Engineer: The target is an integrase from Actinomycetes, possibly only one domain of it, and the binder is a nanobody (VHH).
Target sequence: MTLAVVRNLSSSQALRTPQDVEDFEQEIVDQYALSMAAAGLTDGHITTSRAAVVEFARSLPVPLWSASCDDADRFLVELRRSGRCGSHTLATKTALLARFYDFVIVR
Starting binder sequence: QVQLVESGGGLVQAGGSLRLSCAASGSISGIFLMGWYRQAPGKQRELVAVINSRGNTKYADSVEGRSTISSDNAKNTVYLQLSSLKPEDTAVYYCNALKSEGFRRGDTYSYWGQGTQVTVSS

A model of the two together, with the target as the first chain:
Amino acid sequence: MTLAVVRNLSSSQALRTPQDVEDFEQEIVDQYALSMAAAGLTDGHITTSRAAVVEFARSLPVPLWSASCDDADRFLVELRRSGRCGSHTLATKTALLARFYDFVIVR
Amino acid sequence: QVQLVESGGGLVQAGGSLRLSCAASGSISGIFLMGWYRQAPGKQRELVAVINSRGNTKYADSVEGRSTISSDNAKNTVYLQLSSLKPEDTAVYYCNALKSEGFRRGDTYSYWGQGTQVTVSS
Repeated sequence: MTLAVVRNLSSSQALRTPQDVEDFEQEIVDQYALSMAAAGLTDGHITTSRAAVVEFARSLPVPLWSASCDDADRFLVELRRSGRCGSHTLATKTALLARFYDFVIVR
Repeated sequence: QVQLVESGGGLVQAGGSLRLSCAASGSISGIFLMGWYRQAPGKQRELVAVINSRGNTKYADSVEGRSTISSDNAKNTVYLQLSSLKPEDTAVYYCNALKSEGFRRGDTYSYWGQGTQVTVSS
């Protein structure tokens, strides 16, 4: 499943309500979790990666598949401004988001 | 809280088969991934097989073609069928479940069973 395919589905009858959109976001993230497990990543890494994606999703006015690089940059800037996130943690979240979107695009 | 109970381990001759079971109980709503892992003495814990709530499965290369993971949602139980067992399959087998309270809630929980020993004699 690619990002373009997901966006085309959002213009179809399958994604008509906010709940339908959230359910499909859940499915994408759950497929990502399956792929991480298959690659041998630990349950801790999977839970941390999923948490980062969900935290990003909460910051968005759009579905995950509609997010832009500007949305990701804005999220990371706001996270840095909050003062709750050190430079190492910010770099980790950046990498986790990048890996998630690599997964979505390739699929 | 989720409680996972493994069963079905034991001693088996090389070439034999076993079916492992993992029964989930407690607050099981929101489990989105369950899997089997194993740890042999002196080795790191490694994936055997995983299954998601939609029935999609993945297997470690070392057991692909010799294992089947499946679920019985009515019993909240996940099974691992192992066949053509080899001495290198000797390990403690652990069940794992990942749970989320909802997509936008942010928290994901990991639960482990106590493990069941599988010993394959030559």
Structures and binding effects here are all computed, not measured, and could be wrong. Numbering is sequential along each chain shown.

The first trial is Asn52Thr, in the binder's CDR2 loop. Asn52 only grazes the target's Gln31 and Leu34. What does the mutation do?

Analyst: It is predicted to be neutral, so the starting design stays the running best. Thr52 rests more firmly against Leu34, probably through its methyl group, but that contact brings no predicted gain.

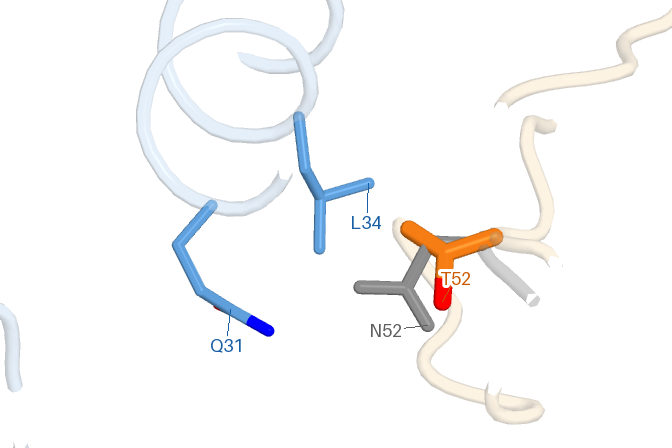
Asn52Thr, with the old side chain in gray, the new one in orange and target residues Gln31 and Leu34 in blue. These views use one predicted model apiece and draw its polar contacts as dashes; only those that persist from model to model count as bonds in the text.

Engineer: Next, four mutations together: Leu33Val in CDR1, Asn52Ala and Asn56Leu in CDR2, and Phe103His in CDR3. In the binder, Leu33 sits against target Leu34, Asn52 makes light contact, and Asn56 hydrogen-bonds to Gln31. Phe103 is buried among Glu22, Glu25, Gln26, Val29, Val54, Ala57 and Leu64, and its backbone hydrogen-bonds to Gln26.

Analyst: The set is predicted to be strongly deleterious and is dropped. The model finds no reliable placement for this variant, so its new contacts can't be read. One plausible factor is histidine, which is more polar than phenylalanine in a largely greasy spot, but the trial can't assign blame among the four.

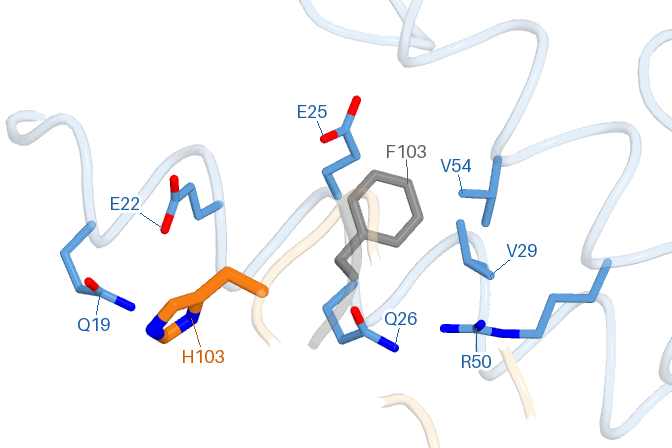
Phe103His, with target residues Gln19, Glu22, Glu25, Gln26, Val29, Arg50 and Val54.

Engineer: Now Thr108Tyr, in CDR3. Thr108 leans on the target's Thr47 and Arg50 and hydrogen-bonds to Arg50.

Analyst: Predicted binding is much weaker, and Thr108 stays. The pose is again uncertain. Tyrosine is far bulkier than threonine, so lack of room beside Thr47 and Arg50 is a likely reason.

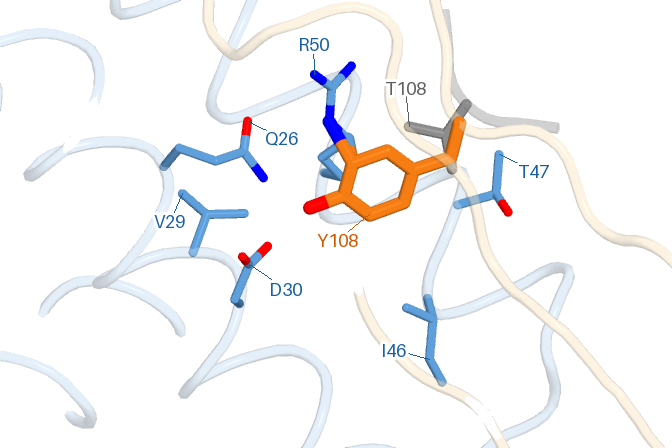
Thr108Tyr, with target residues Gln26, Val29, Asp30, Ile46, Thr47 and Arg50.

Engineer: Asn96Gln is next, near the start of CDR3. Asn96 has just a slight contact with the target's Asp43.

Analyst: It is inferior by a wide margin on the score, and the running best is unchanged. No dependable contacts can be given for Gln96. The side chain keeps its amide and gains only length, so size may be the problem, though so slight a contact doesn't explain so large a drop.

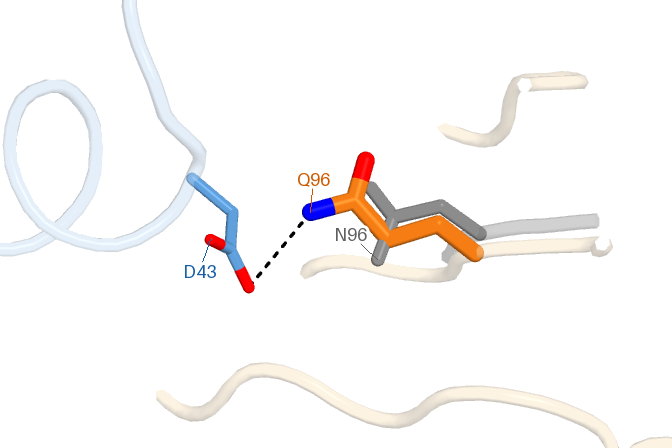
Asn96Gln, with target residue Asp43.

Engineer: Back to position 108, this time with Thr108Asn. The threonine's contacts are as before: Thr47, plus Arg50 with its hydrogen bond.

Analyst: This one is predicted to be beneficial, and Asn108 is carried forward. It keeps both the contact with Thr47 and the hydrogen bond to Arg50. Elsewhere, binder Arg54 gains a hydrogen bond to the backbone of Asp23 and Leu98 reaches Thr47, while Phe32 loses Asp30 and Phe103 loses Ala57 and Leu64. Asparagine is polar and much smaller than tyrosine, which suits the spot, but the contacts don't show clearly why it beats threonine.

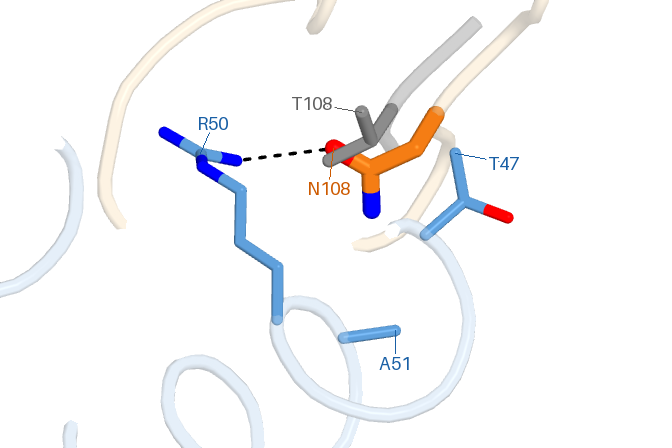
Thr108Asn, with target residues Thr47, Arg50 and Ala51.

Engineer: On that new running best, Asn52Ala is tried alone. Asn52 lightly touches the target's Asp30, Gln31 and Leu34.

Analyst: The mutation is tolerated, with no real change in predicted binding, and it isn't kept. Ala52 just grazes Leu34. Phe32 regains Asp30 and Phe103 regains Ala57, while Arg54 loses its bond to the Asp23 backbone and Leu98 loses Thr47. Asn52 had little contact to lose, which probably explains the small effect.

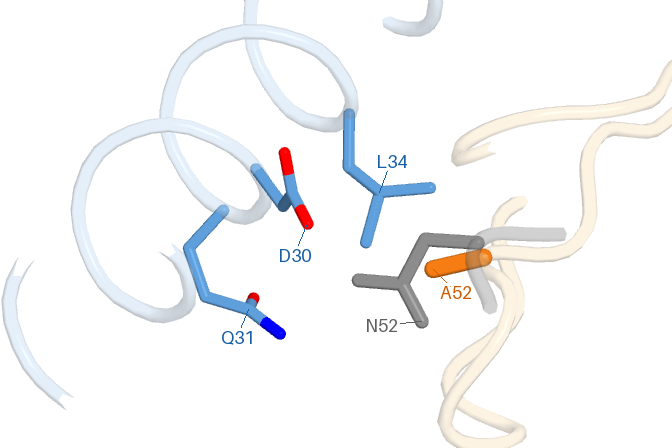
Asn52Ala, with target residues Asp30, Gln31 and Leu34.

Engineer: Another group of four: Phe32Leu in CDR1, with Leu98Val, Phe103Ser and Tyr109Thr in CDR3. Phe32 lies against the target's Ala33 and Arg50, and Leu98 against Ile46 and Thr47. Phe103 is held by Glu22, Glu25, Gln26, Val29 and Val54, and Tyr109 brushes Thr47.

Analyst: Together they are predicted to be severely damaging, and none is adopted. The variant has no trustworthy pose. All four side chains shrink, so lost contact area is a reasonable suspicion, but the individual effects remain unknown.

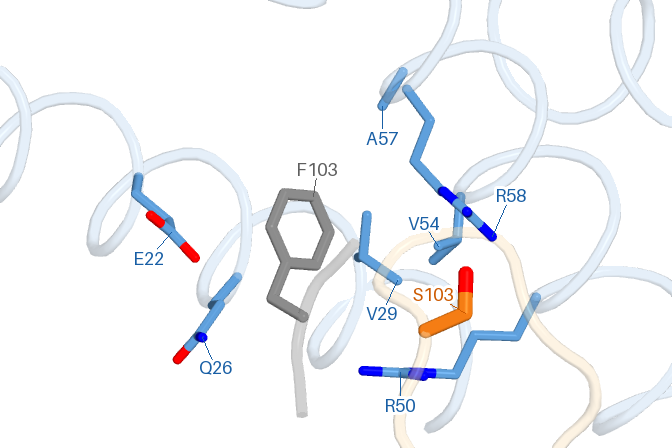
Phe103Ser, laid onto the earlier design's pose, with target residues Glu22, Gln26, Val29, Arg50, Val54, Ala57 and Arg58.

Engineer: Val50Met comes next, in CDR2. Val50 nestles against the target's Leu34 and Ala37.

Analyst: Predicted binding is far weaker, so Val50 stays. Met50 still meets Ala37 but no longer makes firm contact with Leu34. Methionine is nonpolar too, so its longer side chain, rather than its polarity, is the likelier cause.

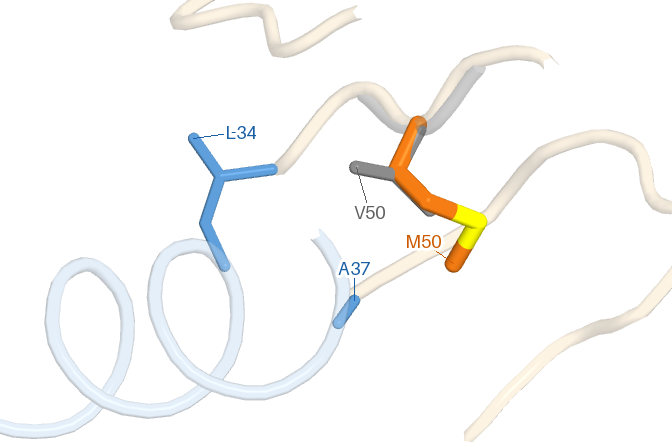
Val50Met, with target residues Leu34 and Ala37.

Engineer: What about Gly106Thr, in CDR3? Gly106 has no side chain and makes only faint contact with the target's Ala51 and Arg58.

Analyst: It is superior by a large margin on the score and joins Asn108 in the running best. Thr106 settles against Ala51, Val54 and Glu55, and the backbone of neighbouring Arg105 gains a hydrogen bond to Arg50. A modest side chain probably fills space that glycine left empty.

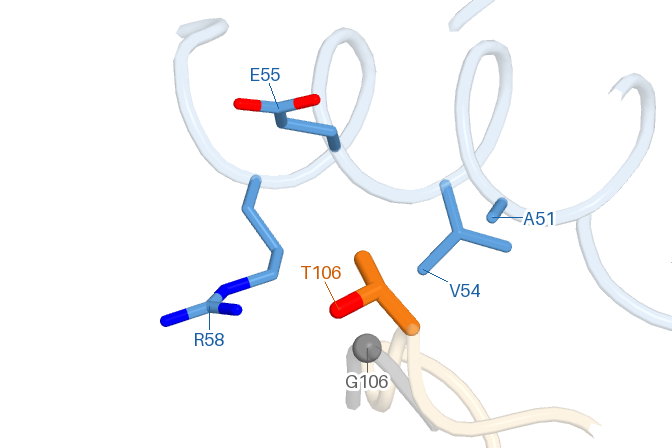
Gly106Thr, with target residues Ala51, Val54, Glu55 and Arg58.

Engineer: With both changes in place, Asn108Ser is tried. Asn108 now hydrogen-bonds to Arg50 and to the backbone of Thr47, and also rests against Thr47.

Analyst: By the score, the two are about level, and Asn108 is retained. Ser108 keeps the Thr47 contact and the Arg50 hydrogen bond but loses the bond to the Thr47 backbone, and Leu98 no longer reaches Thr47. Serine is also small and polar, which may be why it is tolerated.

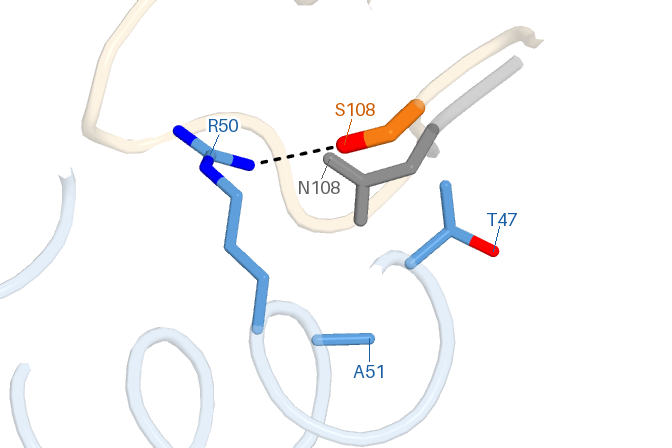
Asn108Ser, with target residues Thr47, Arg50 and Ala51.

Engineer: Then Arg105Trp, also in CDR3. Arg105's listed contact is a hydrogen bond from its backbone to the target's Arg50.

Analyst: It is predicted to be strongly deleterious and is rejected. Trp105 can't be placed with confidence. Since the old contact came from the backbone, it doesn't explain the loss directly; tryptophan's bulk may disturb the loop.

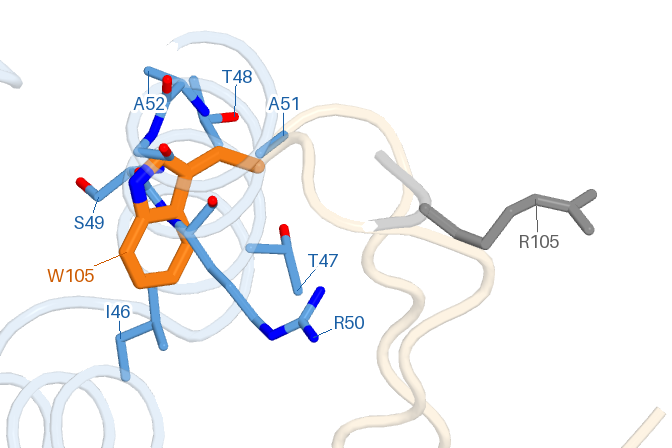
Arg105Trp, laid onto the earlier design's pose, with target residues Ile46 through Val53.

Engineer: Ser100Ala is next in CDR3. Ser100 hydrogen-bonds to the target's Arg50.

Analyst: The effect is predicted to be neutral, and Ser100 stays for now. Ala100 only skims Arg50, and Asn108 loses its bond to the Thr47 backbone. In return, the backbone of Phe103 gains a hydrogen bond to Arg50, which may offset the loss.

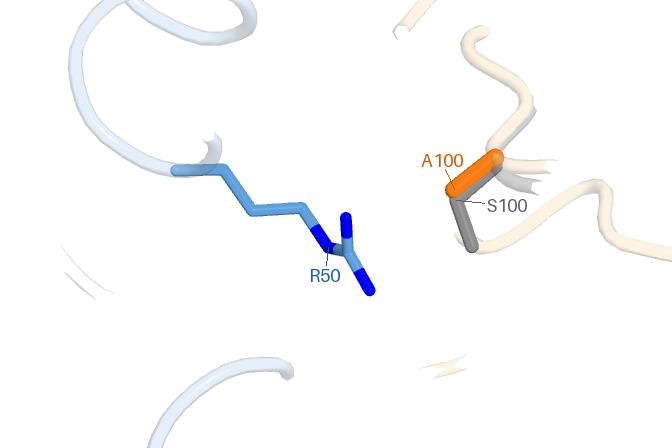
Ser100Ala, with target residue Arg50.

Engineer: Position 96 again, now with Asn96Glu. Asn96 still has only its slight contact with Asp43.

Analyst: The mutation is predicted to be highly damaging and is discarded. Glu96 presses against Asp43, and binder Trp112 loses its own packing there. Two negative charges close together probably repel, and glutamate, like glutamine, is longer than asparagine.

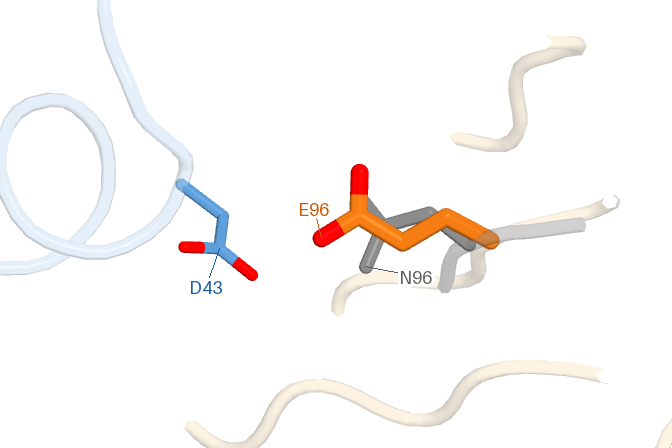
Asn96Glu, with target residue Asp43.

Engineer: Phe103Tyr now tests that CDR3 position by itself. Phe103 sits among the target's Glu22, Glu25, Gln26 and Val29.

Analyst: Predicted binding falls steeply, so Phe103 remains. The pose of Tyr103 is unreliable. The ring is kept and a hydroxyl added, so the extra polar group is probably unwelcome there.

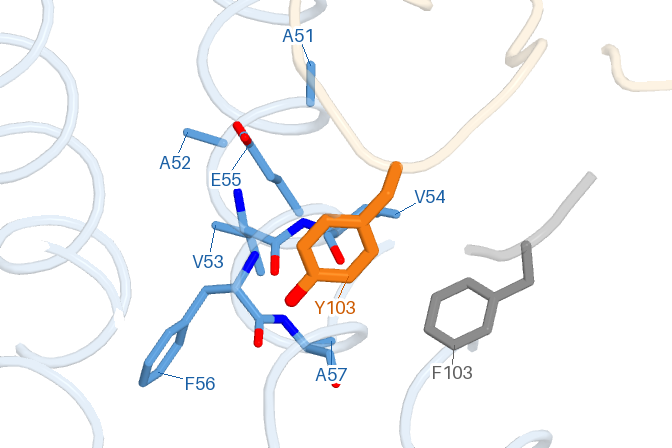
Phe103Tyr, laid onto the earlier design's pose, with target residues Ala51 through Ala57.

Engineer: Four CDR3 mutations come together here: Ser100Ala, Gly102Ser, Asp107Glu and Asn108Ser. Ser100 hydrogen-bonds to the target's Arg50, and Gly102 lightly touches it. Asp107 has no lasting target contact. Asn108 bonds to Arg50 and the Thr47 backbone and rests against Thr47.

Analyst: The combination is predicted to be advantageous, and all four are carried forward alongside Thr106. The backbones of Ser102 and Phe103 now hydrogen-bond to Arg50. Ala100 and Glu107 touch Arg50 lightly, Ser108 touches Thr47 and Arg50 lightly, and Leu98 loses Thr47. Ser100Ala and Asn108Ser were each neutral alone, so the gain may come from the other two or from the combination; nothing here separates them.

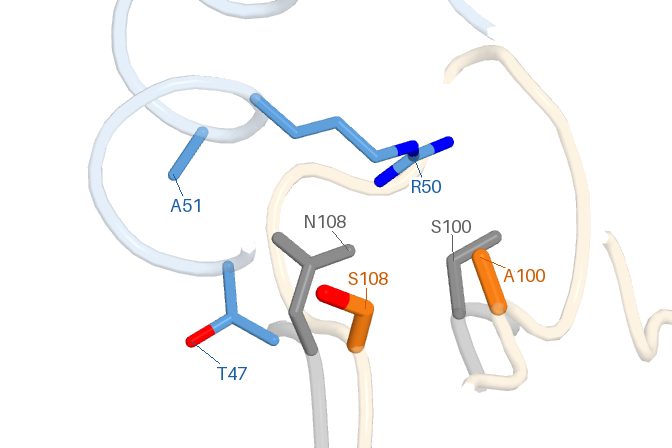
Asn108Ser and Ser100Ala, with target residues Thr47, Arg50 and Ala51.

Engineer: On this updated running best, the set is Phe32Gln and Leu33Ile in CDR1, Ile51Ala in CDR2 and Arg104Asp in CDR3. Phe32 lies against the target's Ala33 and Arg50, Leu33 against Ala33 and Leu34, and Ile51 grazes Leu34. Arg104 contacts Glu22 and Arg58, the latter a like charge.

Analyst: The set is inferior by a wide margin, and the running best holds. No reliable contacts emerge. Arg104Asp would put a negative charge near Glu22, a possible source of repulsion, but the four effects can't be separated.

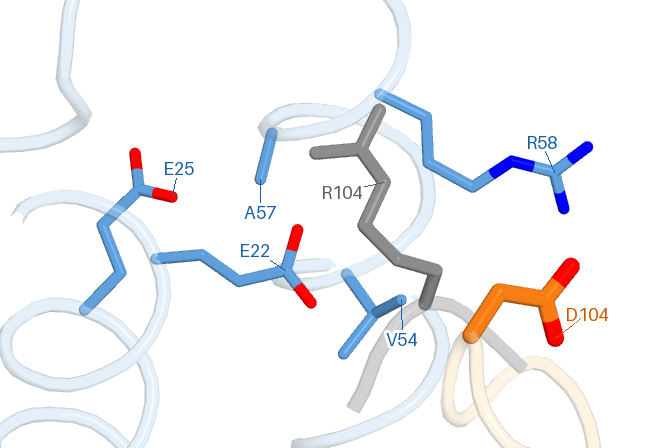
Arg104Asp, laid onto the earlier design's pose, with target residues Glu22, Glu25, Val54, Ala57 and Arg58.

Engineer: Ala100Asp follows. Ala100 has only a light contact with Arg50, which carries the opposite charge to aspartate.

Analyst: Even so, predicted binding is much weaker, and Ala100 stays. Asp100 does form a salt bridge with Arg50, and Leu98 regains Thr47. But the backbones of Ser102 and Phe103 lose their hydrogen bonds to Arg50, and Arg104 moves away from Arg58. The new salt bridge apparently doesn't repay what the loop gives up.

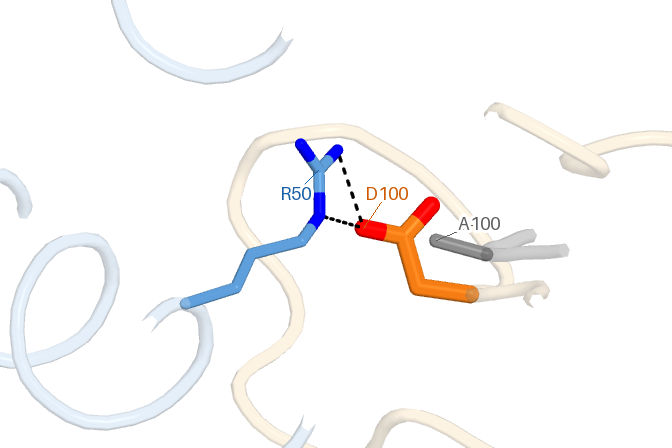
Ala100Asp, with target residue Arg50.

Engineer: And Phe32Leu alone, in CDR1? Phe32 rests against the target's Ala33 and Arg50.

Analyst: It is predicted to be strongly deleterious and is turned down. Leu32 has no dependable pose. Leucine is nonpolar too, so the loss of the aromatic ring is the likeliest reason.

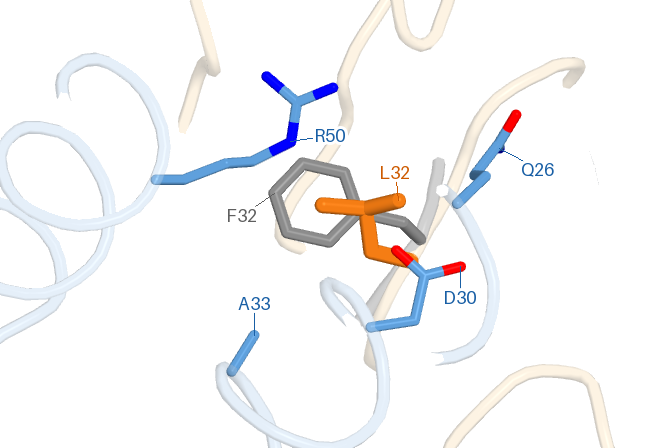
Phe32Leu, with target residues Gln26, Asp30, Ala33 and Arg50.

Engineer: Which design finishes on top, and how does it differ from the start?

Analyst: The best is the one carrying Ser100Ala, Gly102Ser, Gly106Thr, Asp107Glu and, at position 108, serine in place of the original threonine. Its predicted binding is much stronger than the starting design's.
Final binder sequence: QVQLVESGGGLVQAGGSLRLSCAASGSISGIFLMGWYRQAPGKQRELVAVINSRGNTKYADSVEGRSTISSDNAKNTVYLQLSSLKPEDTAVYYCNALKAESFRRTESYSYWGQGTQVTVSS

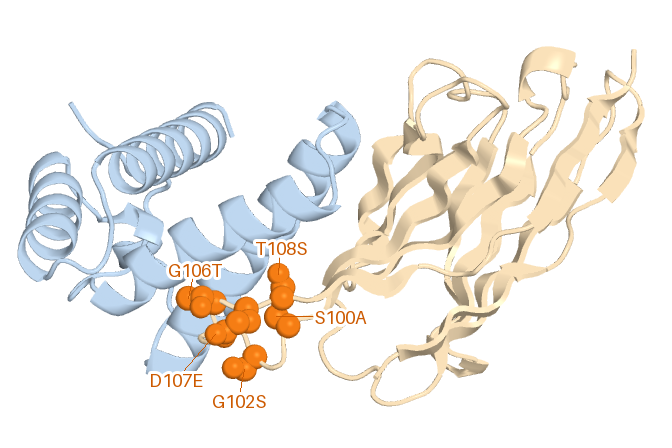
The whole final complex, with the target in pale blue, the binder in pale orange and the side chains that differ from the start as orange spheres.

Engineer: What does this target want from a binder?

Analyst: The predictions favor phenylalanine at 103, set among Glu22, Glu25, Gln26, Val29 and Val54; even tyrosine is costly. They also favor phenylalanine at 32, against Ala33 and Arg50, and compact, nonpolar valine at 50, against Leu34 and Ala37.

Threonine at 106 gives the clearest single gain, beside Ala51, Val54 and Glu55. Position 108, near Thr47 and Arg50, suits small polar side chains and not tyrosine. Asparagine should stay at 96, since both longer replacements near Asp43 do badly. At 100, serine and alanine are equally acceptable, but aspartate is not, despite its salt bridge to Arg50. Tryptophan at 105 is best avoided, though the reason is unclear. Position 52 tolerates change but offers no gain.

Some contacts were never tested and are sensibly left alone: Arg54's salt bridge with Glu27, and the hydrogen bonds from Ser110 and Trp112 to Asp43. Positions 33, 51, 56, 98, 104 and 109 changed only within failing groups, and 102 and 107 only within a successful one, so their separate effects remain open.